# Changes to a minibinder against a VCBS repeat-containing protein

The target was a VCBS repeat-containing protein from unclassified Desulfotomaculum.

Target sequence: MTGGKKYVLFCALFFLFGLTSGYQTKSSLQDNAGTVIQAENVPAAEYFLKTFPDKKIITLSGSDLNNDGKKDLVVIYKENSKKNRMLVVLNLPGKYQCTNSFPAPVSNQLITFRDIDRKPPVEFVVQGMKDAKVGYAVYRVEGALLEDLFGRGMNYCC

Starting binder: MLEIKNREDLERIADELSKDPNPDERKLIMVRLALFILDEEPDARLYFGEDKDGLYVDVETPDSTKRYRLEFDEDFGGIVLKEELR

Backbone model:
């Protein structure tokens, strides 16, 4: 018992060519704003990166968004140097599936889960800043699609 | 101007509009936005309106009334609230 701890620690430090393997997994997630990804969210985040290998995750948060008892993943990612987007990775029976995407804030991103209309499934709020303005967007999953609850009738420039 | 007096009435209105096959989508969005604001400021009274400069909401608390301009930002993908100094 006691001898195994000493050797396990020593081997882990010096045989870390798995550091390269574990580093690849952590490096892919670490490139996305240095946020520690909860273990339960790693498979969905990996699916996103496999699906979009050139996109960089900015932030993410998990919750059950279609009332099926499994956590889904809201992903805010960099589209280019000036723009971010958001989609959901749905955790469906036997597979993952990405929804349609929407524009997302470029800084101070916060994802929260709210029951705005007191009905399942929960909505989620994406808030953040652009050019010193604070904004809010609210979404609901419907089937395999995101519904924009704030933008549909407001989609015009004042 | 739309005065918002009761969160429970707003929840009922949102439910009715969500079930309407041809809803007033702007009204539904405004009701949802009101519910969102009331979660943050439960004691506030809300007044929605529109003038030549666009849509706004007045958030009245016992201490103050603040006007926020409502703008849809395409690059943000949502509603931006900007406090209007008066």
């Amino acid at each position: 018992m006691t001898g195994g701890k000493k050797y396990v620690l020593f081997c882990a430090l010096f045989f870390l060519f798995g550091l390269t393997s574990g580093y690849q997994t952590k490096s892919s997630l670490q490139d996305n704003a240095g946020t520690v990804i909860q273990a339960e969210n790693v498979p969905a985040a990996e699916y996103f990166l496999k699906t979009f290998p050139d996109k960089k995750i900015i932030t993410l948060s998990g919750s059950d968004l279609n009332n099926d008892g499994k956590k889904d993943l809201v992903v805010i990612y960099k589209e280019n140097s000036k723009k971010n987007r958001m989609l959901v990775v749905l955790n469906l029976p036997g597979k993952y599936q990405c929804t349609n995407s929407f524009p997302a804030p470029v800084s101070n991103q916060l994802i929260t889960f709210r029951d705005i209309d007191r009905k399942p499934p929960v909505e989620f709020v994406v808030q953040g800043m652009k050019d010193a303005k604070v904004g809010y967007a609210v979404y609901r999953v419907e089937g395999a699609l995101l519904e924009d609850l704030f933008g549909r009738g407001m989609n015009y420039c004042c | 101007m739309l005065e918002i007096k009761n969160r429970e009435d707003l929840e009922r209105i949102a439910d009715e509009l969500s079930k309407d096959p041809n809803p007033d989508e702007r009204k539904l969005i405004m009701v949802r936005l009101a519910l969102f604001i009331l979660d943050e400021e439960p004691d506030a009274r809300l007044y929605f309106g529109e003038d030549k400069d666009g849509l706004y909401v007045d958030v009245e608390t016992p201490d103050s009334t603040k006007r926020y301009r409502l703008e849809f930002d395409e690059d943000f993908g949502g509603i931006v609230l900007k406090e209007e100094l008066r």

All structures and binding outcomes here were predicted by computation, and none was measured.

## Trial 1

D15->E + D75->E + G77->P left predicted affinity about level, so the starting design remained the incumbent. Binder E15 preserved a salt bridge to target K119, while loop residue 75 lost its bridges to target K83 and K130. Proline, lacking an amide hydrogen, traded a backbone hydrogen bond with target Y139 for packing against target P103, A104, P105 and A137. Gains and losses may have cancelled.

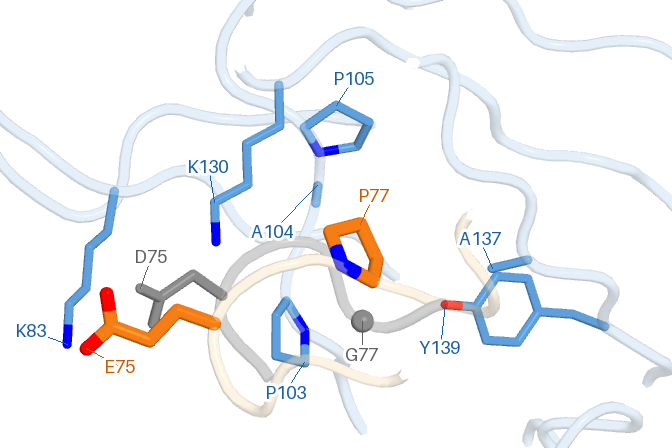
G77->P and D75->E near target K83, P105, K130 and Y139, with old side chains gray, new ones orange and target residues blue. Only one of the repeated predictions is pictured each time, with dashes for its possible hydrogen bonds; the text goes by what most predictions agree on, which may be fewer bonds.

## Trial 2

Predicted affinity fell with R26->S + E71->W + F72->M. In the incumbent, R26 hydrogen-bonded to target Y156, E71 paired with target K133, and F72 lay against target G151, M154 and N155. The variant could not be placed reliably, leaving its contacts unknown.

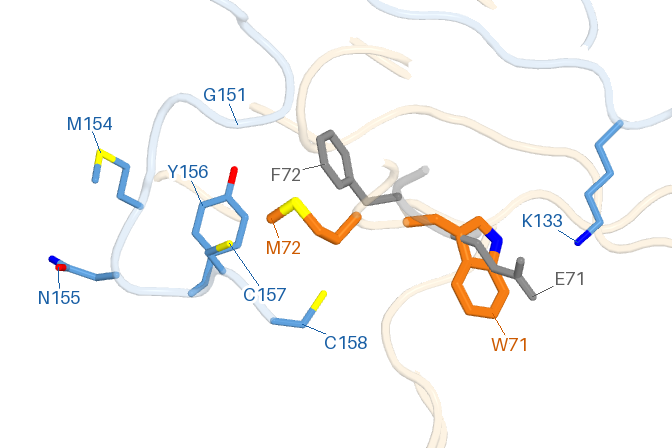
F72->M and E71->W beside target K133, G151, M154 and N155.

## Trial 3

R26->M + R32->I + F76->I lowered predicted affinity. Besides replacing the partner of target Y156, the changes removed an arginine lying along target L149 and F150 and a loop ring nestled among target P105, G128, G135 and Y136. Isoleucine may have filled those spaces poorly, but no dependable complex emerged to show it.

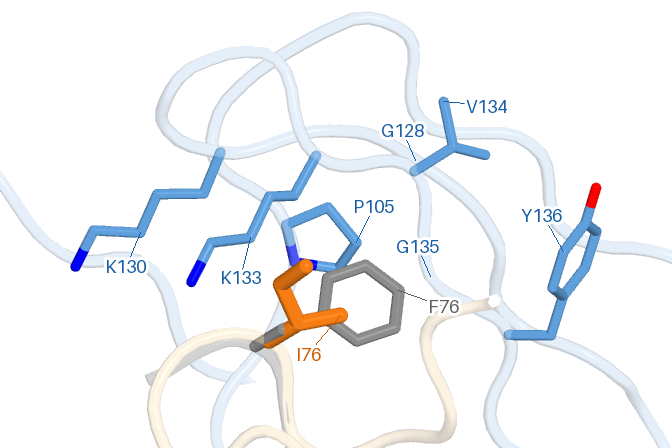
F76->I among target P105, G128, G135 and Y136.

## Trial 4

With L17->A + L35->V + E40->N, predicted affinity rose sharply, and the variant became the incumbent. On binder helix 2, V35 retained leucine's contact with target I116 and added target R114. Position 40 exchanged a salt bridge to target R114 for a hydrogen bond to target Y136. Binder position 17 had no persistent contact before or after, though nearby D15 switched from target K119 to R118. Shorter side chains may have let the helices settle better, but no change was tested alone.

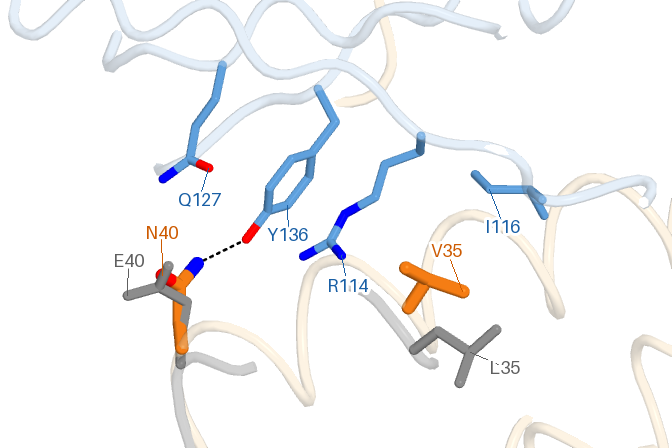
E40->N and L35->V near target R114, I116, Q127 and Y136, with the old binder superimposed on the new pose.

## Trial 5

I37->M + V80->Q gave much lower predicted affinity. On binder strand 5, Q80 kept valine's contact with target K133 and added hydrogen bonds to the backbone of target K130 and K133. Neither residue at binder position 37 steadily touched the target, but neighbouring F36 lost target V138 and F150. Disturbed hydrophobic packing may have outweighed the polar gains.

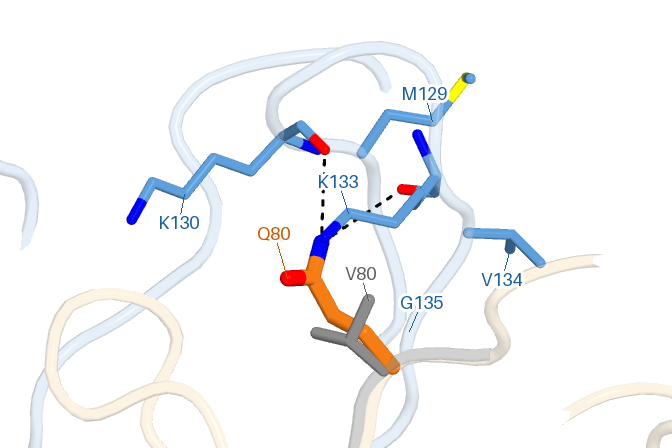
V80->Q alongside target K130, K133 and G135.

## Trial 6

Predicted affinity fell steeply after E11->M + F76->N. Binder E11, on helix 1, had held target R118 through a salt bridge and a backbone hydrogen bond. Methionine lacks that charge, and asparagine lacks the broad ring that binder F76 laid against target P105 and Y136. Either loss could have mattered, though the variant's placement was too uncertain to tell.

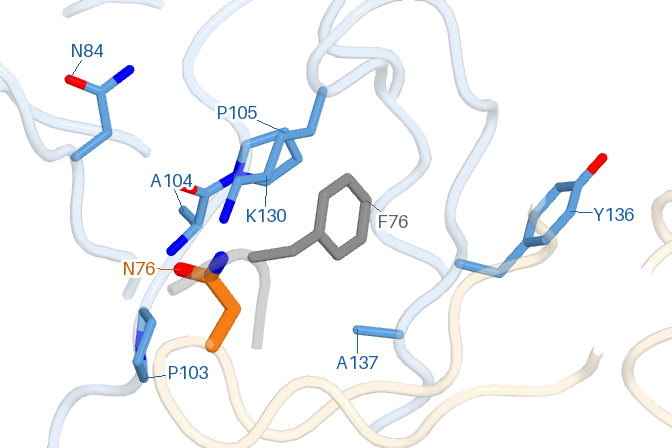
F76->N near target P105, K130 and Y136, with the variant superimposed on the earlier design's pose.

## Trial 7

I29->V + F36->A raised predicted affinity, and both helix 2 changes were carried forward. Binder V29 reached target G153 and M154 as well as F150. Binder F36 had touched target I116, V125, Y136, V138 and F150, whereas alanine kept only Y136. However, binder I37 now met target Y136, and binder N40 hydrogen-bonded to target Q127, suggesting that less bulk let neighbouring residues approach.

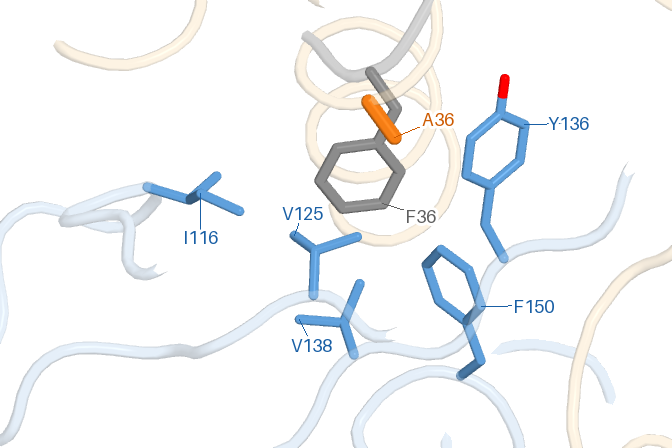
F36->A facing target I116, V125, Y136, V138 and F150.

## Trial 8

The reversions V35->L + N40->E made predicted affinity much lower. Binder L35 kept target I116 but lost target R114. Binder E40 only grazed target Q127, giving up asparagine's hydrogen bonds to target Q127 and Y136. Since binder A17 remained, this pair appeared to matter in its own right.

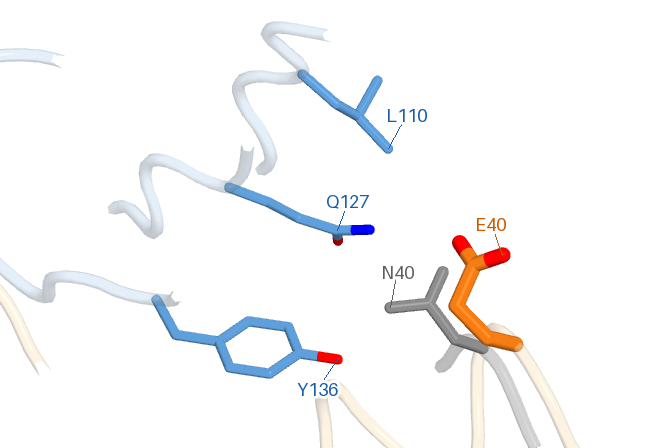
N40->E near target L110, Q127 and Y136.

## Trial 9

E25->Q + L81->H brought a large fall in predicted affinity. Neutralizing binder position 25, on helix 2, replaced a salt bridge to target R152 with contact against target Y156. Binder H81 preserved the backbone pairing with target V134 but lost leucine's packing against it. The strand may need a nonpolar side chain here, although the missing charge could also explain the result.

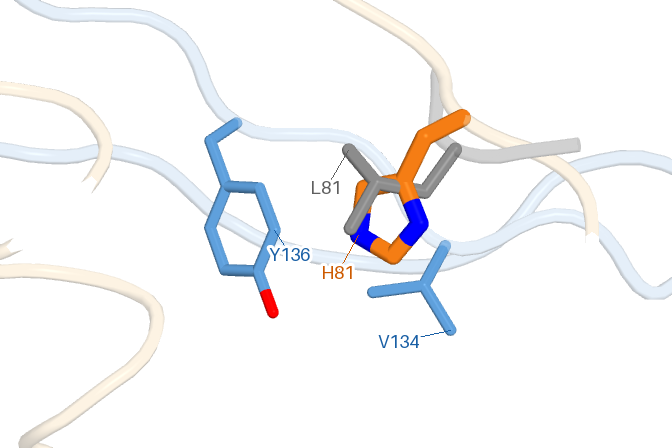
L81->H beside target V134 and Y136.

## Trial 10

Predicted affinity was lower for D15->E + D39->S. Binder E15 lost aspartate's salt bridge to target R118, and binder E11 also let go of that arginine. On helix 2, the short, neutral S39 scarcely reached target R114, formerly a salt-bridge partner. Weaker charge pairing was a plausible cause.

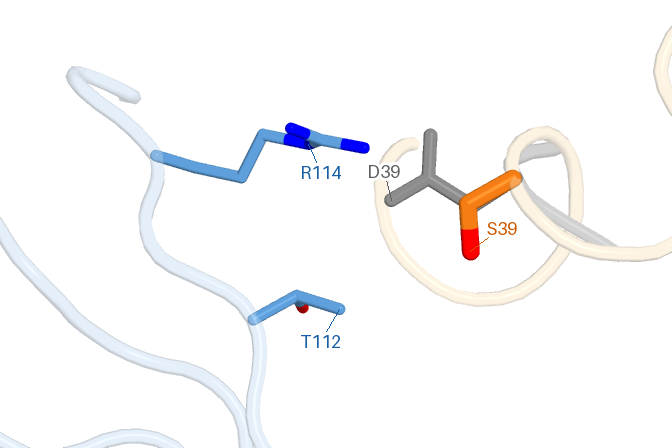
D39->S near target T112 and R114.

## Trial 11

After S18->D + G77->M, predicted affinity fell markedly. Binder S18 had rested against target R118; aspartate paired with target K119 but sat near the like charge of target D117. Binder M77 touched target F102 and P103 while losing the backbone bond to target Y139. Trial 1 had shed that bond without net cost, so repulsion or methionine's bulk may have contributed.

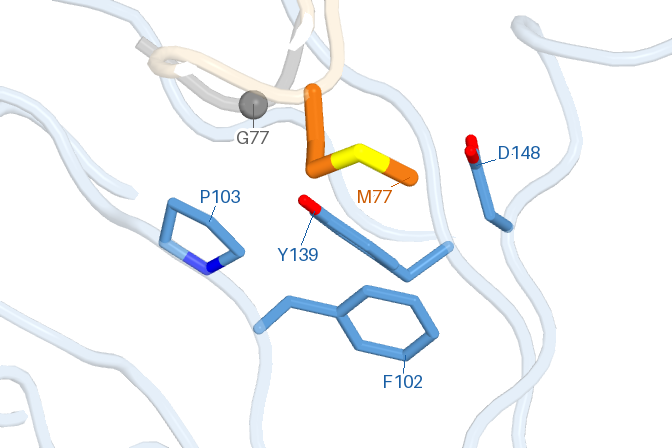
G77->M among target F102, P103, Y139 and D148.

## Trial 12

E11->D + V29->L + F76->H left predicted affinity far below the incumbent's. The shorter binder D11 lost its bonds to target R118, while binder L29 kept valine's partners. Binder H76 retained target K130 but lost target P105, G128, G135 and Y136, suggesting that a smaller, more polar ring suited this patch poorly.

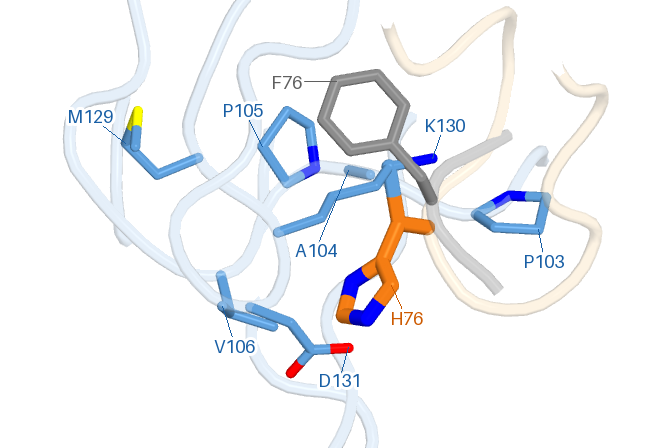
F76->H near target P105, M129 and K130.

## Trial 13

Predicted affinity was much lower with A14->W + G78->I. Both small binder residues had only brushed the target. On helix 1, W14 now lay against target I116 and D117, hydrogen-bonding to the former's backbone, while I78 on strand 5 met target P105, G135 and Y136. The added bulk may have displaced established interactions: binder R32 lost its salt bridge to target D117, and binder I37 left target Y136.

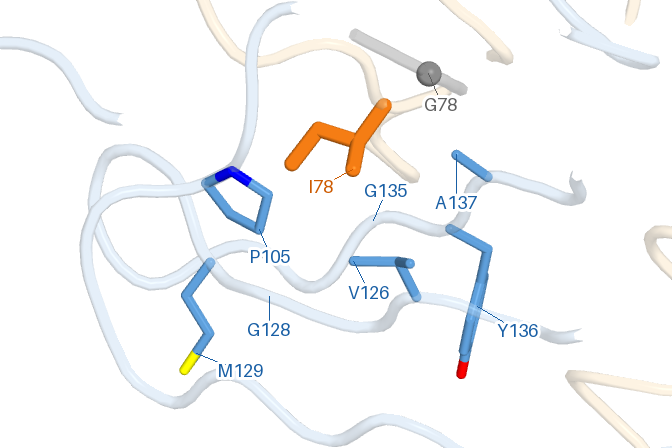
G78->I beside target P105, G135, Y136 and A137.

## Trial 14

V35->L + A36->F + K52->E lowered predicted affinity. Binder L35 kept valine's partners, and loop position 52 had no lasting contact either way. Binder F36 regained its broad hydrophobic footprint, yet binder I37 lost target Y136 and binder R32 lost its bridge to target D117. Together with trial 7, this suggested that a large residue here hindered its neighbours.

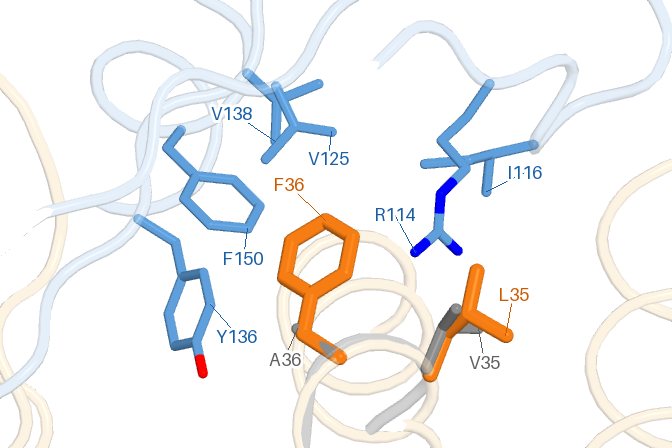
A36->F and V35->L near target R114, I116, Y136 and F150, with the old binder superimposed on the new pose.

## Trial 15

Predicted affinity rose with S18->A + F72->Y, making this the incumbent. Binder A18 touched target R118 as serine had. On binder strand 4, F72 had contacted only target G151; tyrosine added target D148, F150 and M154, including a hydrogen bond to D148. Its hydroxyl plausibly anchored the ring, although alanine, which favors helices, may also have helped.

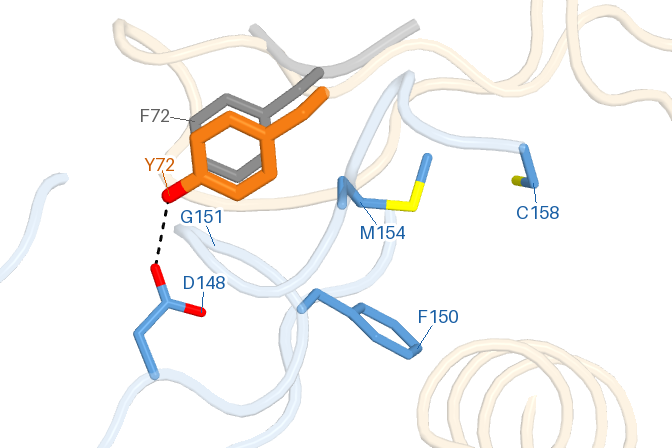
F72->Y among target D148, F150, G151 and M154.

## Trial 16

F76->L + K82->E gave lower predicted affinity. On binder strand 5, E82 turned a contact with target K133 into a salt bridge. Binder L76 kept target K130 and G135 but lost target P105, G128 and Y136, and binder D73 lost its bridge to target K130. The new charge pair apparently did not compensate.

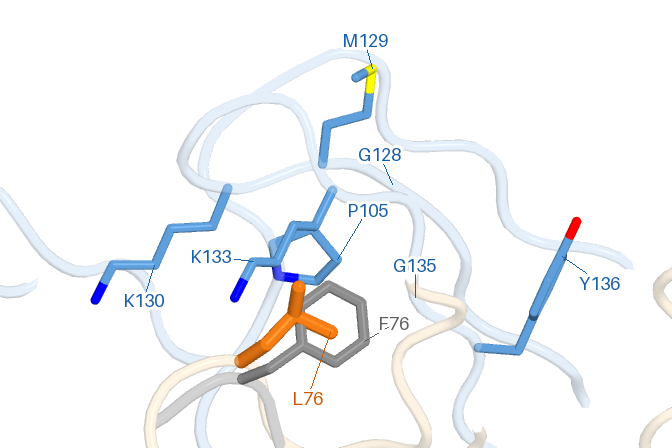
F76->L near target P105, G128, K130, G135 and Y136.

## What the predictions favor

The best design came from trial 15, with much higher predicted affinity than the start. It carried L17->A + S18->A + I29->V + L35->V + F36->A + E40->N + F72->Y.

Final binder: MLEIKNREDLERIADEAAKDPNPDERKLVMVRLAVAILDNEPDARLYFGEDKDGLYVDVETPDSTKRYRLEYDEDFGGIVLKEELR

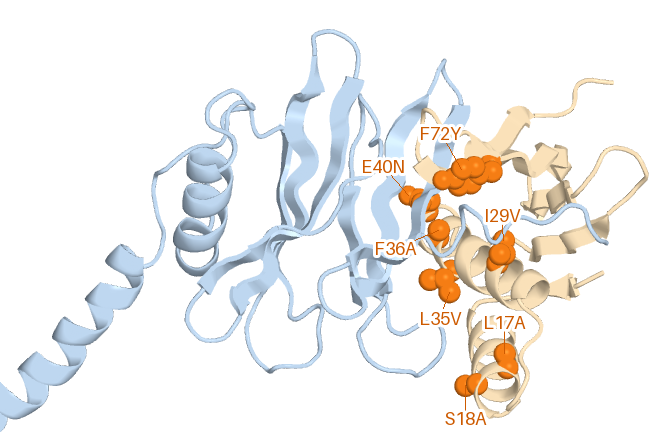
The final complex, with the target pale blue, the binder pale orange and side chains differing from the start as orange spheres.

Because changes always came in groups, preferences at single positions remained inferences. The predictions favored a binder strand whose nonpolar I79 and L81 paired backbones with target Y136 and V134. Nearby, they favored binder Y72, able to hydrogen-bond to target D148, and the broad nonpolar ring of binder F76, whose every replacement accompanied a fall in predicted affinity.

On binder helix 2, the favored pattern was compact V29, V35 and A36 against target F150, I116 and Y136, respectively, with neutral N40 bonding to target Q127. Around this core, acidic binder E11 and D15 paired with target R118, binder D39 with target R114, and binder D73 with target K130, while basic binder R32 met target D117 and E123.

The predictions argued against added bulk at binder positions 14, 36 and 78, acids at 18 and 40, and polar replacements at 76, 80 and 81. New contacts tended not to pay when they came at the expense of established ones.